Scientist: The target is a bacterial carrier domain-containing protein, or possibly one domain of it.

Target sequence: MDIQEKIRKFLCEYFIVEQNLDNDASFLESGIVDSTGVLELVLFAEETFGIQVDDHDVIPDNFDSVNQLAAYIARKQREATSESVSIQEHAISC

Starting binder sequence: PPLARRLYRLLRENRGSIRVRETIRNRMGEAWLRYMEIRRRAAAAGLDGAEAEAAVEELQKEIMAKALAEIVEEVLEVIEEERNN

Colleague: All structures and outcomes here are computed, and none is confirmed by experiment.

Scientist: What happens with methionine in place of Tyr35, in the binder's second helix?

Colleague: Predicted affinity increases. Tyrosine rests on the target's Ile59, Pro60 and Asp61 and hydrogen-bonds to Asp61, while methionine keeps only the nonpolar partners. Elsewhere, binder Trp32 gains contact with target Val58 and a hydrogen bond to Asp64, binder Met36 reaches target Glu29, and binder Ala65 leaves target His56. A slimmer, flexible side chain may let its neighbours settle better. This design becomes the current lead.

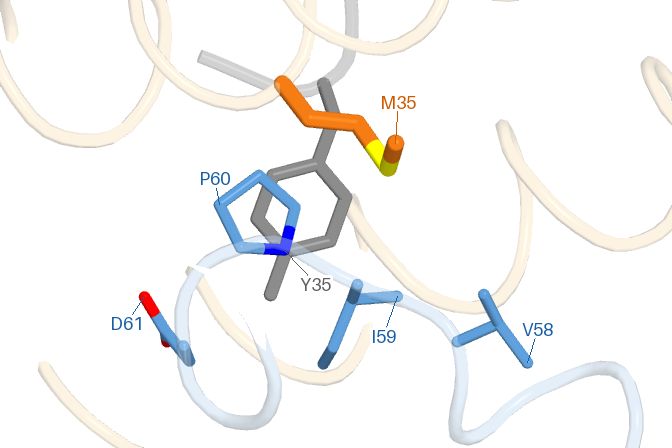
Methionine (orange) in place of Tyr35 (gray), with target Val58, Ile59, Pro60 and Asp61 in blue. The close-ups each come from a single predicted structure, whose polar contacts are dashed; the text follows the consensus of the predictions, so the two can differ.

Scientist: How about glutamine in place of Lys61, in the third helix?

Colleague: Predicted binding is about the same, so the lead stays. Both side chains lie against the target's His56 and Ile59. The salt bridge to target Asp57 becomes a hydrogen bond, which suggests a neutral polar partner is enough there.

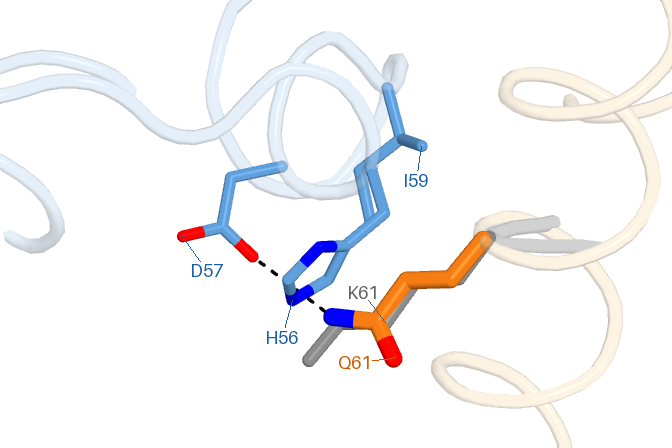
Glutamine in place of Lys61, beside target His56, Asp57 and Ile59.

Scientist: And serine in place of Arg25, in the second helix?

Colleague: The predicted effect is neutral, and the mutation is not kept. Serine gives up arginine's contact with target Thr36, but the backbone hydrogen bond to target Ser35 survives, since it needs no particular side chain.

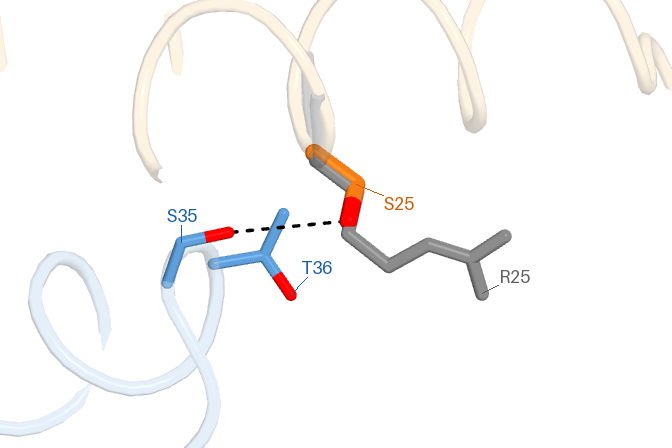
Serine in place of Arg25, with target Ser35 and Thr36.

Scientist: The next step puts tyrosine in place of Leu7, in the first helix. What follows?

Colleague: The design is predicted to bind far worse than the current lead. Leucine makes a hydrophobic contact with target Leu39. With tyrosine, the binder cannot be placed reliably, so there are no new contacts to interpret. A bulky ring with a polar tip may simply not fit.

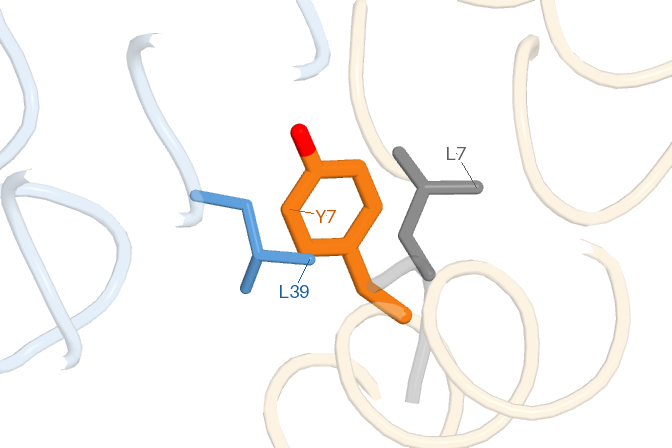
Tyrosine in place of Leu7, with target Leu39.

Scientist: What does proline in place of Ala50 do in the third helix?

Colleague: Predicted affinity hardly moves, and alanine stays. Neither residue touches the target consistently. Proline often disturbs a helix, but any such cost does not show in this outcome.

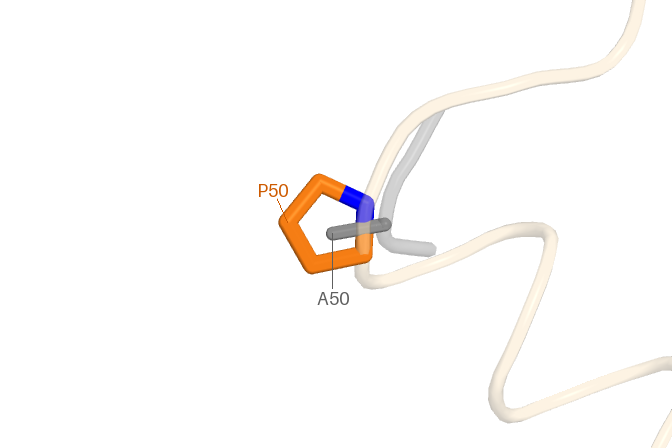
Proline in place of Ala50, with no target residue near enough to draw.

Scientist: What about histidine in place of Arg39, in the second helix?

Colleague: The predicted effect is negative. Arginine forms a salt bridge with target Asp61. Histidine still touches that aspartate and hydrogen-bonds to it, but it is shorter and mostly uncharged, so probably a poorer partner for the carboxylate. Binder Leu11 also loses contact with target Thr36.

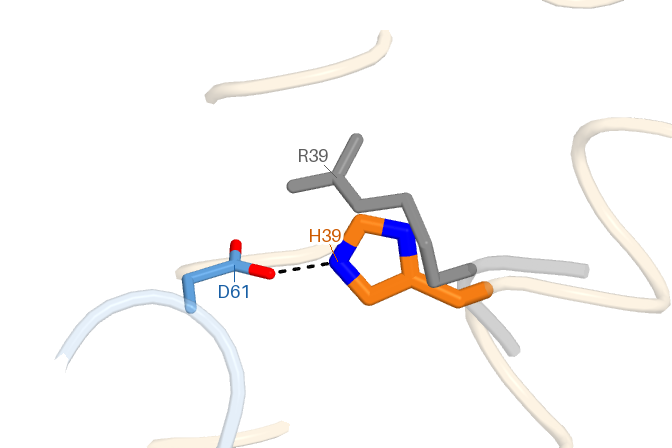
Histidine in place of Arg39, beside target Asp61.

Scientist: In the same helix, how does glutamate in place of Trp32 fare?

Colleague: Predicted affinity decreases. Tryptophan spreads over the target's Leu28, Val38, Val58, Ile59, Pro60 and Phe63, and hydrogen-bonds to Asp64. Glutamate reaches only target Leu28 and Ser35. Binder Leu33 and Met36 also lose target contacts, although binder Ala65 regains target His56. The likely problem is a smaller, charged group facing a broad hydrophobic patch.

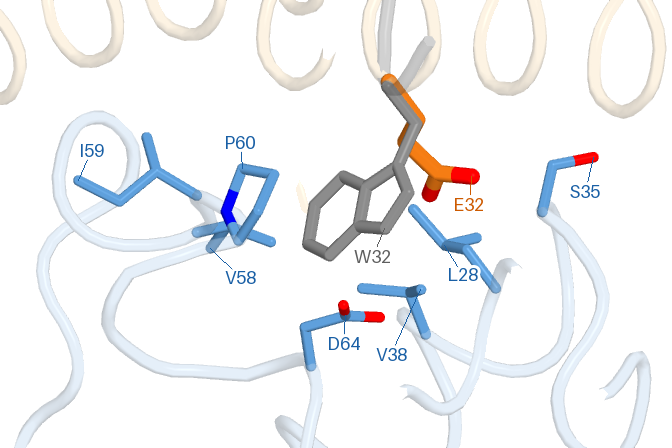
Glutamate in place of Trp32, with target Leu28, Ser35, Val38, Val58, Ile59, Pro60 and Asp64.

Scientist: And leucine in place of Met64, in the third helix?

Colleague: That is predicted to bind worse. Methionine touches target Val58, and leucine adds His56 and Ile59. However, binder Pro1, Leu7 and Met28 come away from target Glu46, Leu39 and Ser35, respectively. The branched side chain may shift the binder, gaining local contact at the expense of the wider fit.

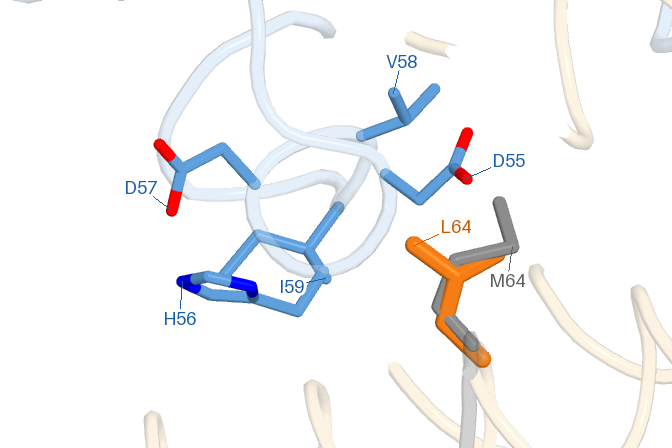
Leucine in place of Met64, along the target stretch from Asp55 to Ile59.

Scientist: What comes of aspartate in place of Gln60, one turn earlier?

Colleague: Predicted affinity decreases relative to the current lead. Both residues touch target Ile59, but aspartate brings a negative charge close to target Asp61, so repulsion is a plausible cause. The hydrogen bond from binder Trp32 to target Asp64 also disappears.

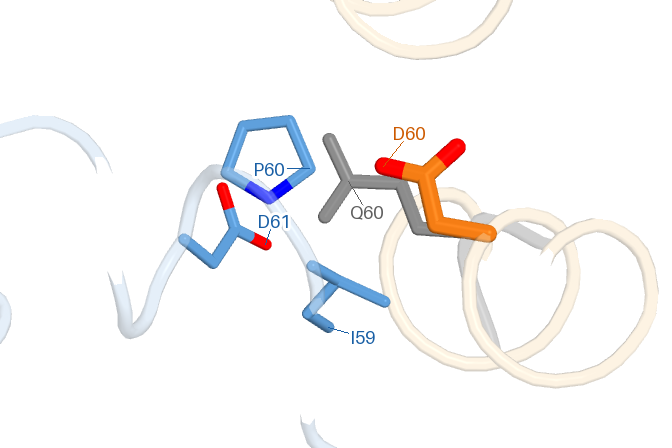
Aspartate in place of Gln60, near target Ile59, Pro60 and Asp61.

Scientist: Back in the second helix, what about histidine in place of Trp32?

Colleague: It has a negative predicted effect. Histidine meets the target's Leu28, Ser35 and Val38, but misses Val58, Ile59, Pro60, Phe63 and Asp64. Binder Leu11 and Leu33 lose target contacts too. Together with the glutamate result, this suggests the patch needs a large hydrophobic surface that a small polar ring cannot supply.

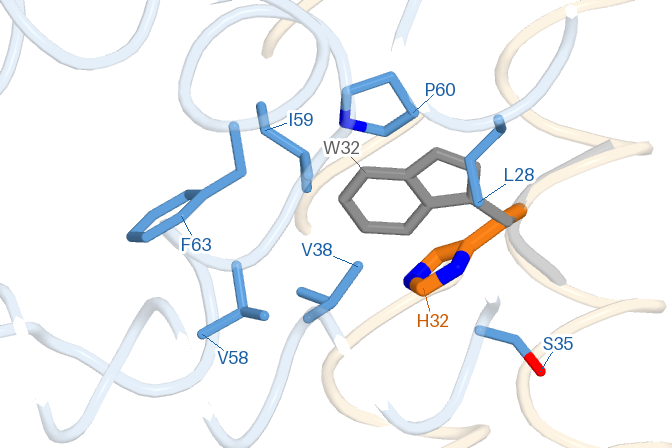
Histidine in place of Trp32, with target Leu28, Ser35, Val38, Val58, Ile59, Pro60 and Phe63.

Scientist: How does lysine in place of Leu3 do in the first helix?

Colleague: Predicted binding is essentially unchanged, and leucine stays. Either residue leans on target Asp55 and hydrogen-bonds to it through the backbone. Lysine forms no salt bridge despite the nearby acid, so the backbone seems to matter more here.

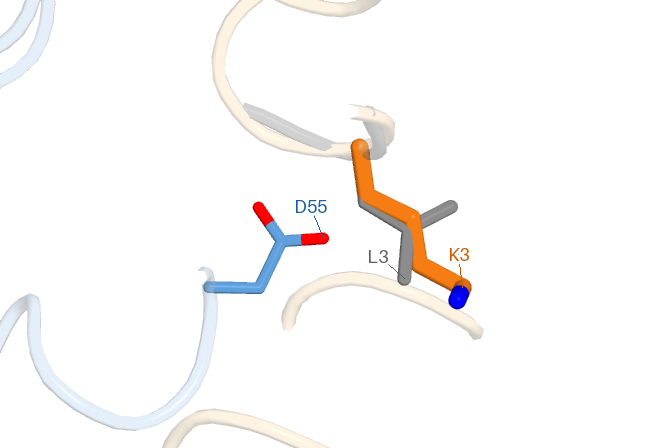
Lysine in place of Leu3, beside target Asp55.

Scientist: The next step puts alanine in place of Met64, in the third helix. What happens?

Colleague: The design is predicted to bind better and becomes the current lead, keeping Met35. Where methionine rests on target Val58, alanine only grazes Asp55, His56, Val58 and Ile59. Binder Trp32 also loses its hydrogen bond to target Asp64, so the contacts do not explain the gain. Given the leucine result, perhaps space is tight and a small residue lets the surfaces meet more comfortably.

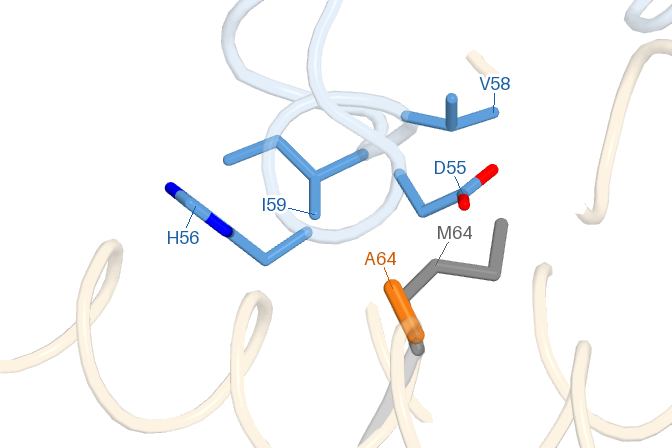
Alanine in place of Met64, with target Asp55, His56, Val58 and Ile59.

Scientist: On that lead, what does tryptophan in place of Met28 do in the second helix?

Colleague: Predicted affinity holds level, so methionine remains. Tryptophan keeps the contacts with target Ser35 and Leu39, reaches Val58 and hydrogen-bonds to the backbone of Ser35. The contacts alone do not show why these additions bring no benefit.

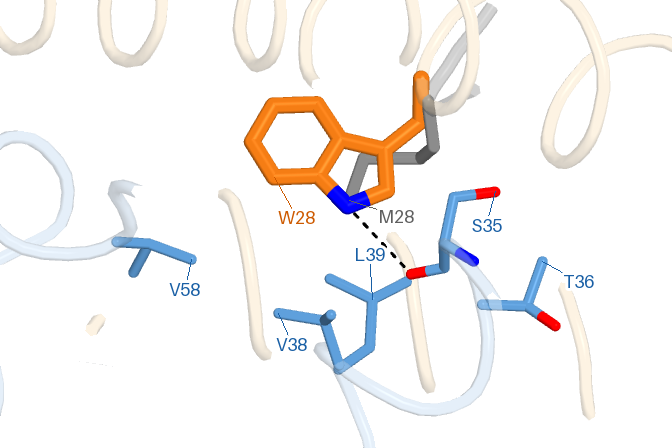
Tryptophan in place of Met28, with target Ser35, Thr36, Val38, Leu39 and Val58.

Scientist: And histidine in place of Arg39, now that the binder carries Ala64?

Colleague: Again the predicted effect is negative. The salt bridge to target Asp61 gives way to a glancing touch, and binder Met36 leaves target Leu28. Binder Glu53 no longer sits near the like charge of target Asp61, but any relief appears insufficient. Both histidine steps point to the value of arginine's reach and charge.

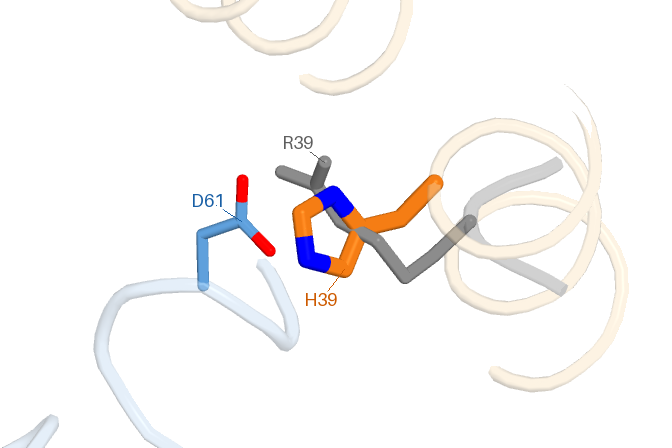
Histidine in place of Arg39, with target Asp61.

Scientist: What about lysine in place of Arg5, in the first helix?

Colleague: It is predicted to bind about as well, and the lead is unchanged. Lysine trades contact with target Leu43 for contact with Glu46 and preserves the salt bridge to that glutamate. Either positive side chain seems to serve.

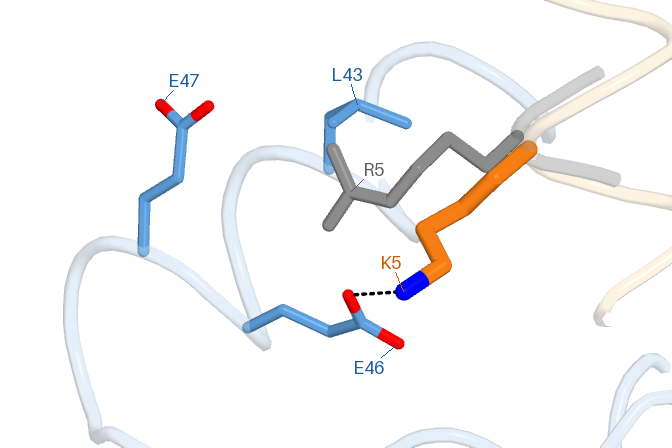
Lysine in place of Arg5, near target Leu43, Glu46 and Glu47.

Scientist: And valine in place of Pro1, in the loop that starts the binder?

Colleague: Predicted affinity decreases. Proline nestles against the target's Val42, Glu46, Val53 and Asp55, whereas valine finds no lasting contact. Binder Leu11 also leaves target Thr36, and binder Glu53 moves from target Asp61, hinting at a shifted pose. Since valine is also nonpolar, proline's compact ring shape is probably what suits this spot.

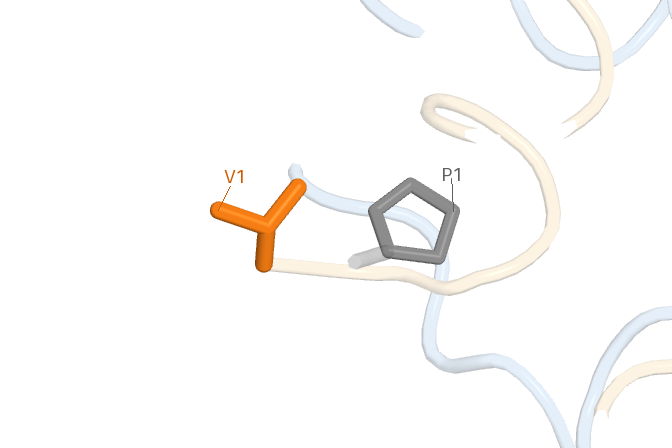
Valine in place of Pro1, with the old binder overlaid on the new pose and no target residue near enough to draw.

Scientist: Which design comes out best overall?

Colleague: The one with methionine in place of Tyr35 and alanine in place of Met64. It is predicted to bind far better than the start, with a confidently modelled interface.

Final binder sequence: PPLARRLYRLLRENRGSIRVRETIRNRMGEAWLRMMEIRRRAAAAGLDGAEAEAAVEELQKEIAAKALAEIVEEVLEVIEEERNN

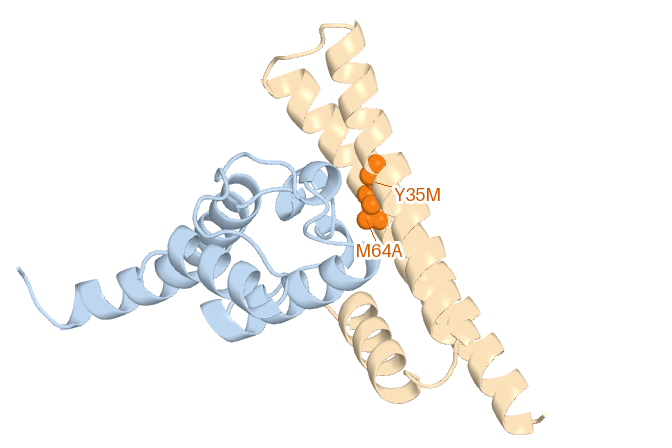
The final complex, with the target pale blue, the binder pale orange and its changed side chains, Met35 and Ala64, as orange spheres.

Scientist: So what does this target want from a binder?

Colleague: The predictions favor hydrophobic coverage flanked by partners for the target's acidic residues. On the binder, that means a large aromatic Trp32 over the patch around target Val38, Ile59 and Phe63, with flexible Met35 beside it, Leu7 against target Leu39, and Pro1 by target Val42 and Val53. Small alanine does best of the residues tried at binder position 64.

They also favor binder Arg39 opposite target Asp61, and accept arginine or lysine at binder position 5, opposite target Glu46. Binder positions 3 and 25, which bond through the backbone, tolerate the mutations tried, as do 28, 50 and 61. The choices to avoid on the binder are tyrosine at 7, smaller polar residues at 32, histidine at 39, aspartate at 60, leucine at 64 and valine at 1. Extra local contacts alone do not ensure higher predicted affinity.